Target, NinG protein: MANKTRRCTFCKDYFPADGGIVLPAGFFCSFDHAAEYAKKKQDKLKEKRRKQQKKTDKTKRDSLKTVRDLMPEAQAAFNKYIRARDYGLPCISCGATPKQKVGGTVDAGHYRSRGSAGHLRFNVWNCHSQCVLCNRYQSGNVVDYRINLIKKIGVERVETLENDNDPRKFSVEYLRRVKRIFNKRARIVLKRK

Starting minibinder, 63 residues: MARYDDLELTEEDREAIMRRFKTPEDRADLAIQFPGGLTDADLLEYLDEYRDEGDPEFFARFR

Modelled complex:
Amino acid sequence: MANKTRRCTFCKDYFPADGGIVLPAGFFCSFDHAAEYAKKKQDKLKEKRRKQQKKTDKTKRDSLKTVRDLMPEAQAAFNKYIRARDYGLPCISCGATPKQKVGGTVDAGHYRSRGSAGHLRFNVWNCHSQCVLCNRYQSGNVVDYRINLIKKIGVERVETLENDNDPRKFSVEYLRRVKRIFNKRARIVLKRK
Amino acid sequence: MARYDDLELTEEDREAIMRRFKTPEDRADLAIQFPGGLTDADLLEYLDEYRDEGDPEFFARFR
């Protein structure tokens, strides 16, 4: 009367062992469940292959990037870090406190501009939170910037920035490091908030 | 004003911090972040960002 039972590999319920189907993949209570299991397994393999191909394609695209491709990515990562570091601080130039505004954001304002001092674009002492008005409409408000920058980082550091005219080469590998480093630093600082 | 401007590191503290930058790659990453060189204050501010992911016993000394 009582027969041994086995668990269907698909539905996980128990059935009489002599009333089911034994395949290499397992015991099944019905041909329908064996077929559903096979389809599910095939779909899982197809998805695994798709994900692997997508990863391979991405790696190939990333390996082909040039300095022109990577510069904006590195700059975006750097600027993201500056905004995170300085979150909540007053504008370096005018001292206005940041407020939640519609469309209002704080710029990552460079003391020596990227146009005139591109070699300093990734120097953390050369970039501080600055309101949109000062950065975009007051020509960076450099006089007040300098005054407050000295209070923030000291005159010695500011003079070092002003006198640093050493050329810097931004190779592909340099820009990849900048992007990695500042994305990580931004993540760490934001995690503490 | 920088948080650590008044702080002076001992040589032992500097050595402990620099052990974190063991490989040439680690040192290259540090040099990218401070192309003009590091003061003690710069180094401490950088590493203070690691409080939750770094050596919490070490940084407790500077709280």

The site on NinG was mostly helical and rich in basic residues, including Arg157, Arg177, Arg180, Arg185, Lys191 and Arg192. Among them lay the aromatic and aliphatic side chains of Tyr81, Tyr174, Val178, Ile181, Ile188 and Val189, with Asn123 and Arg168 in loops. All structures and binding outcomes described here were predicted by computation, and none was measured.

Each design was made from the best one so far, called the parent, and swaps always refer to binder residues. The starting binder could not be placed reliably on the target, so its residues had no assignable contacts.

The first design carried Pro35→Trp, replacing a rigid loop residue with a large aromatic one. Relative to the parent, it was predicted to bind worse. Its placement remained uncertain, leaving no contacts to explain the result.

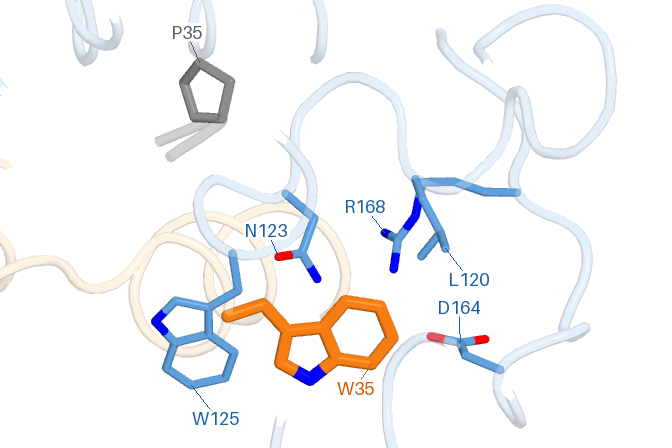
Pro35→Trp near target Asn123, Trp125 and Arg168, with the old binder laid onto the new pose (old side chain gray, new one orange, target residues blue). The close-ups each come from a single predicted structure, whose polar contacts are dashed; the discussion ignores those that don't recur across predictions.

The next design combined Asp29→Tyr and Ile32→Leu in helix 2, Asp42→Tyr in helix 3 and Glu53→Leu in a loop. These swaps weakened predicted binding, and no settled pose emerged. Removing three acidic side chains may have suited the basic site poorly, although no swap could be judged separately.

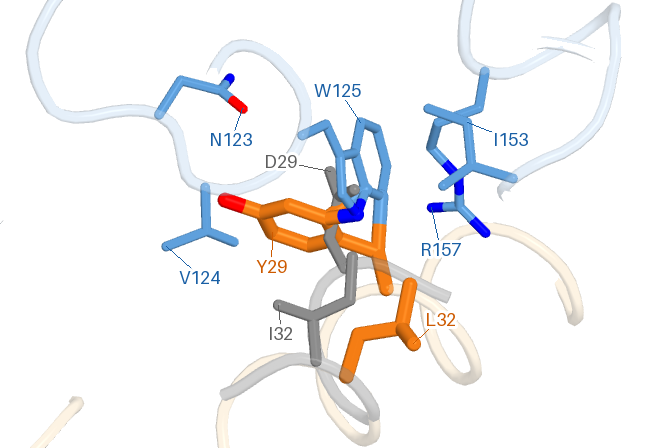
Asp29→Tyr and Ile32→Leu near target Val124, Trp125 and Arg157, with the old binder laid onto the new pose.

Glu25→Leu and Ile32→Glu in helix 2 were then tried with Glu49→Met in helix 3 and Glu53→Asp in the loop. Owing to this combination, the modelled complex weakened. The binder still lacked a defined position, and the cause was unresolved.

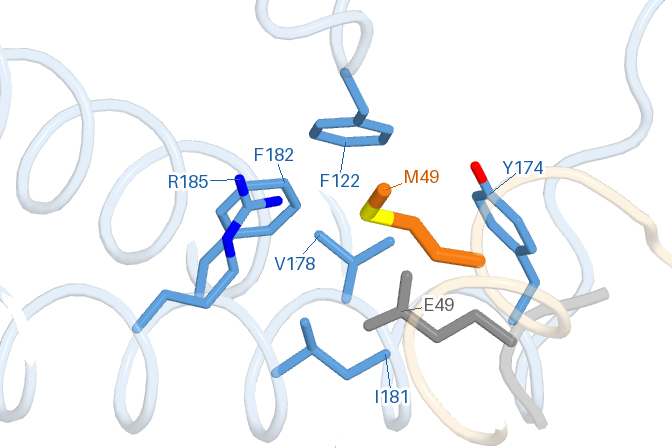
Glu49→Met near target Tyr174, Ile181 and Arg185, with the old binder laid onto the new pose.

Tyr46→Gln exchanged an aromatic ring in helix 3 for a flexible amide. When it was introduced, looser binding was predicted. No dependable contacts were available for comparison.

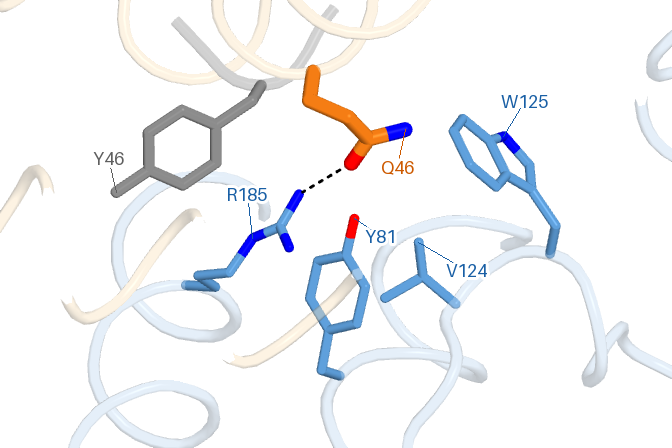
Tyr46→Gln with target Tyr81, Val124, Trp125 and Arg185.

Tyr46→Thr put a short, branched side chain at the same position. The expectation from the model was that it weakened binding, again without a trustworthy pose. Both replacements removed the ring, suggesting that its bulk was useful for folding or for meeting the target. The starting binder remained the parent.

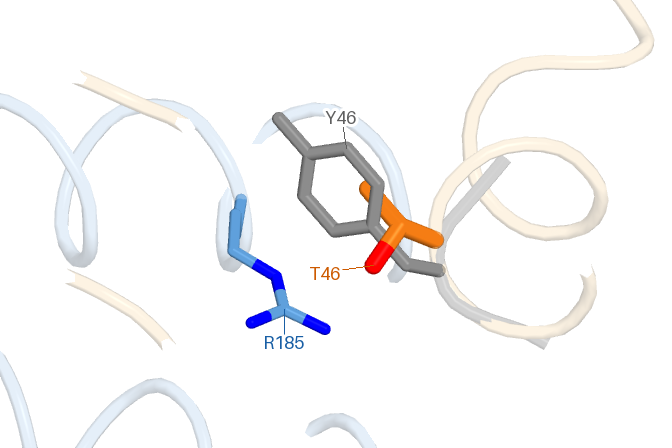
Tyr46→Thr with target Arg185.

The following design paired Asp5→Leu, in the N-terminal loop, with Ala28→Glu, in helix 2. Engineered into the parent, these swaps tightened predicted binding, and both were carried forward. The binder now adopted a defined pose, in which Glu28 lay against target Arg177 and formed a salt bridge with it, while Leu5 made no lasting contact with the target. The charge pairing was a plausible contributor, but its effect could not be separated from that of Leu5.

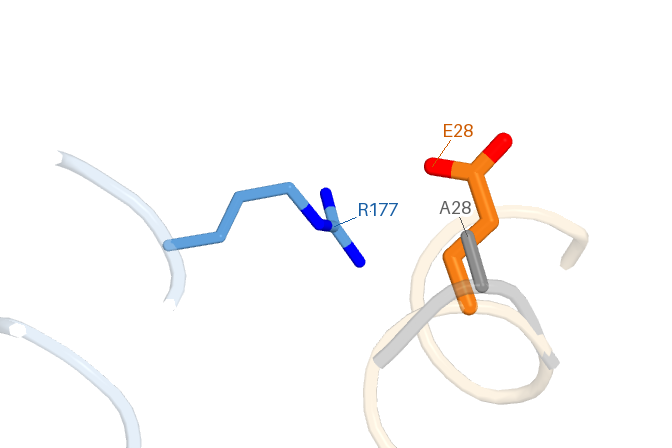
Ala28→Glu with target Arg177.

Gln33→Met altered a helix 2 residue that rested on target Ile181 and Arg185. Relative to the parent, this design was predicted to bind better, and it became the new parent. Met33 only grazed target Val124, Ile181 and Arg185, but binder Pro35 gained packing against Trp125. A nonpolar side chain may have suited the surroundings of Ile181 better than an amide, or allowed the neighbouring loop to settle.

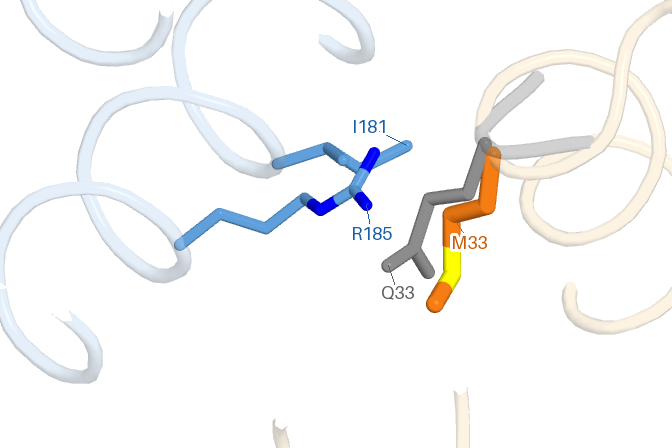
Gln33→Met with target Ile181 and Arg185.

Glu28→Gln, Ala41→Gly, Tyr50→Phe and Glu53→Lys came next. In the parent, Glu28 paired with target Arg177, Ala41 brushed Arg157, Tyr50 lay on Ile188, and Glu53 both touched Ile188 and formed salt bridges with Arg187 and Lys191. The swaps greatly weakened predicted binding, and the defined pose was lost. Neutralising one acid and reversing the charge of another probably cost attraction to the target, while glycine may have destabilised helix 3. Their separate effects were unknown.

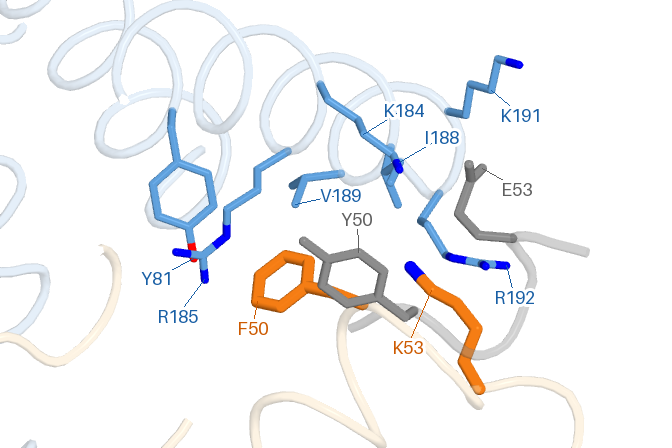
Tyr50→Phe and Glu53→Lys with target Lys184, Ile188, Lys191 and Arg192.

Leu38→Phe enlarged a loop residue that had no persistent contact with the target. Owing to this swap, the modelled complex strengthened, and Phe38 was retained. It made no stable contact either, but the interface shifted elsewhere. Binder Ala2 gained a backbone-to-backbone hydrogen bond with target Lys152, Tyr46 came to rest on Arg185, and Pro35 moved from Val124 and Trp125 to Arg168, while Ile32 lost contact with Phe182. The benefit thus appeared indirect, perhaps arising from altered packing within the binder.

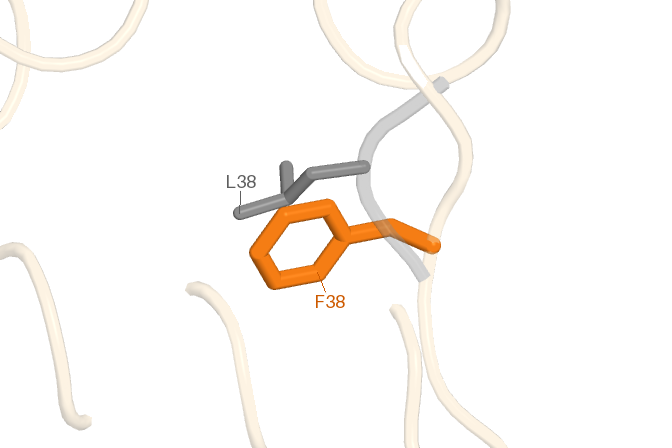
Leu38→Phe, with no target residue close enough to be drawn.

The next design carried Pro35→Thr, Glu49→Thr, Tyr50→Arg and Glu53→Phe. Pro35 had lain against target Arg168, Tyr50 against Lys184 and Ile188, and Glu53 at the edge of Ile188. Glu49 had packed on Tyr81 and Val189, hydrogen-bonded to Tyr81, formed a salt bridge with Arg185 and shared a backbone hydrogen bond with Arg192. When the four swaps were introduced, far looser binding was predicted, with no reliable pose. Threonine lacks the reach and charge of Glu49, and Arg50 added positive charge beside a basic helix. Either could have contributed, but neither was tested alone.

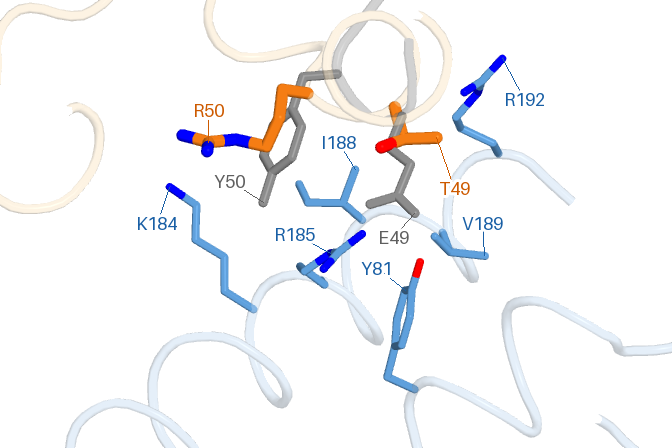
Glu49→Thr and Tyr50→Arg near target Tyr81, Lys184, Arg185 and Ile188, with the variant laid onto the parent's pose.

Tyr4→Phe removed a hydroxyl from an N-terminal loop residue that did not consistently touch the target. The model's estimate was that it weakened binding severely, and the binder could no longer be placed. The interface contacts did not explain this. The hydroxyl may have supported the binder's own structure.

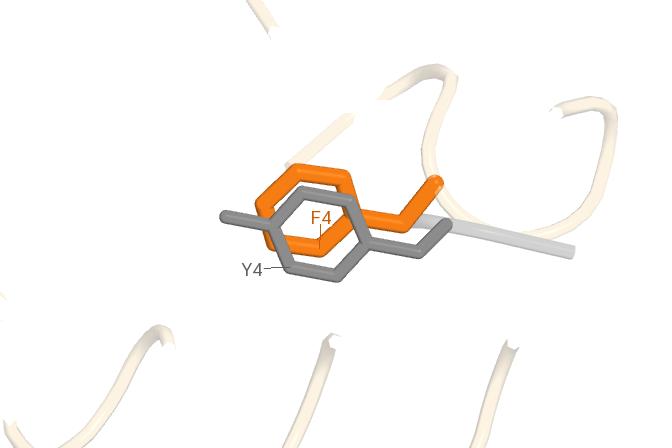
Tyr4→Phe, with the variant laid onto the parent's pose and no target residue close enough to be drawn.

Glu25→Asp, Glu28→Lys, Asp29→Leu and Glu45→Tyr were then combined. In the parent, Glu25 formed a salt bridge with target Arg180 and Glu45 with Arg157, while Glu28 leaned on Arg177. Asp29 paired with both Arg177 and Arg180 and packed against Ile181. Engineered into the parent, these swaps sharply loosened predicted binding and left the pose undefined. The likely reason was their collective effect on charge, since acids facing arginines were shortened, removed or replaced by a base.

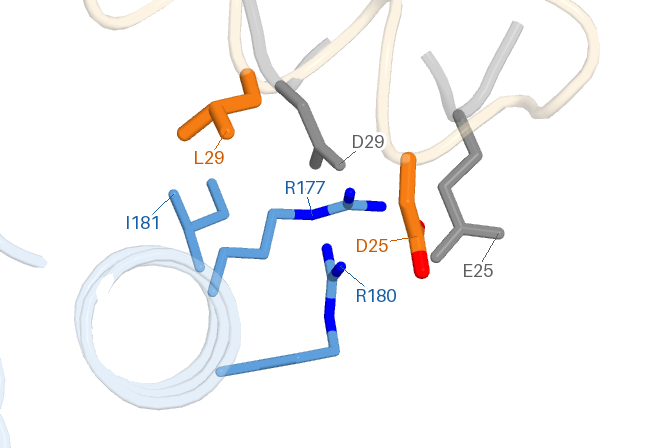
Asp29→Leu and Glu25→Asp near target Arg177, Arg180 and Ile181, with the variant laid onto the parent's pose.

Pro56→Glu changed a helix 4 residue that stood clear of the target. Relative to the parent, it was predicted to bind about the same, and it was not adopted. Glu56 also found no regular partner, suggesting that extra negative charge offered little away from the interface.

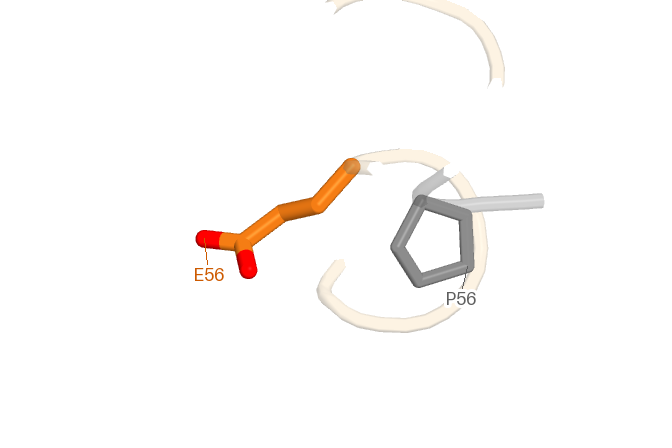
Pro56→Glu, with no target residue close enough to be drawn.

Asp29→Met, made alone, replaced the acid that bridged target Arg177 and Arg180 and touched Ile181. The swap greatly weakened predicted binding, and the binder lost its defined placement. Methionine could offer nonpolar packing but could not pair with the arginines, so the carboxylate was probably the important feature. This agreed with the poorer predictions for the combinations containing Tyr29 or Leu29.

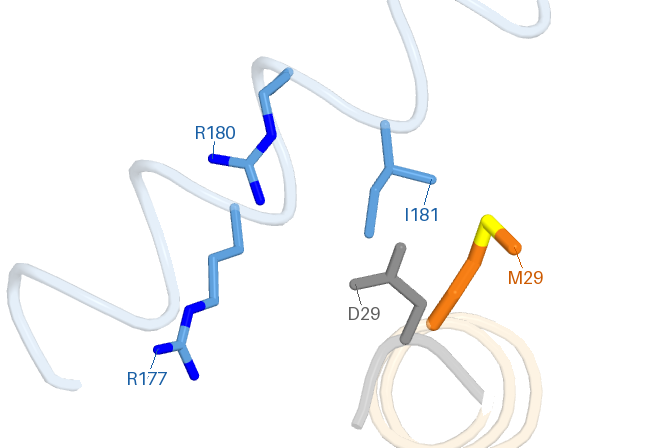
Asp29→Met with target Arg177, Arg180 and Ile181.

Another design joined Glu28→Ala, Ile32→Val, Tyr50→Gln and Arg51→Asn. Glu28 had rested on target Arg177, Ile32 on Tyr174, Arg177, Val178 and Ile181, and Tyr50 on Lys184 and Ile188, while the loop residue Arg51 had no regular partner. Owing to these swaps, the modelled complex strengthened, and all four were kept.

Ala28 and Val32 retained the packing partners of their larger predecessors, and Gln50 lightly touched Lys184, Arg185, Ile188 and Arg192. Asn51 made a backbone hydrogen bond with Arg192, and new salt bridges linked binder Glu25 to Arg177 and Asp52 to Lys191. Removing Arg51 may have eased repulsion, and smaller side chains may have let helix 2 sit closer, but no single swap could be credited. An acid at position 28 was evidently dispensable in this background.

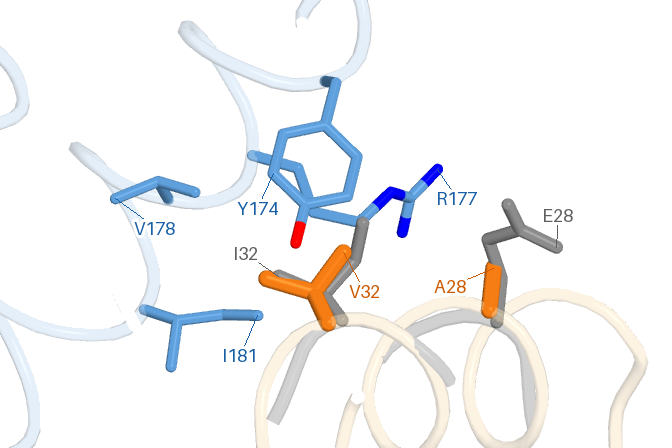
Ile32→Val and Glu28→Ala with target Tyr174, Arg177, Val178 and Ile181.

Ala28→Ile enlarged the small side chain lying against target Arg177. When it was introduced, essentially steady binding was predicted, and the parent was kept. Ile28 packed on the same arginine, so the added bulk appeared to be tolerated without benefit.

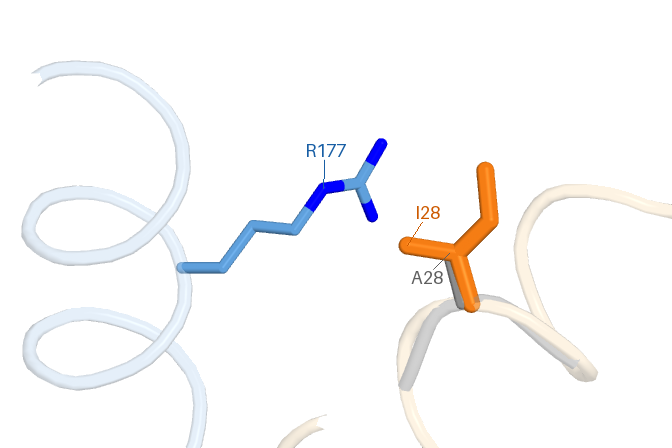
Ala28→Ile with target Arg177.

The best design overall carried Asp5→Leu, Ile32→Val, Gln33→Met, Leu38→Phe, Tyr50→Gln and Arg51→Asn, with position 28 back at alanine. It had a confidently modelled interface and was predicted to bind far better than the starting binder.

Its sequence was: MARYLDLELTEEDREAIMRRFKTPEDRADLAVMFPGGFTDADLLEYLDEQNDEGDPEFFARFR

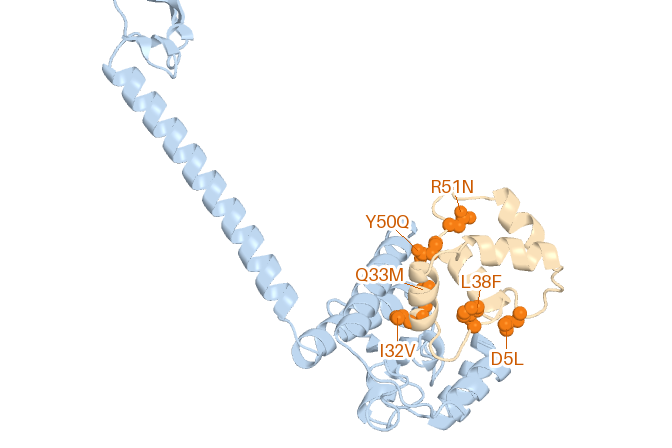
The whole final complex, with the target pale blue, the binder pale orange and side chains differing from the start shown as orange spheres.

Overall, the predictions favored a binder that set acidic side chains against the target's basic residues and nonpolar ones against the surface between them. In helix 2, Asp29 paired with Arg177 and Arg180 and was the acid best supported by a single swap, while Glu25 also engaged Arg177. Val32 covered Tyr174, Val178 and Ile181, Met33 lay on Ile181 and Arg185, and position 28 accepted alanine, glutamate or isoleucine. In helix 3, Asp42 and Glu45 paired with Arg157, Tyr46 lay on Arg185, and Glu49 linked Tyr81, Arg185, Val189 and Arg192. The loops added Pro35 against Asn123 and Arg168, Asp52 against Lys191, and backbone hydrogen bonds with Lys152 and Arg192.

The predictions also favored Tyr4 and Phe38, although neither held a direct contact. They argued against replacing Asp29 with a nonpolar residue and, from the early unplaced designs, against shrinking Tyr46. On the weaker evidence of combined swaps, they also disfavored stripping several interface acids at once or adding lysine or arginine opposite this basic site.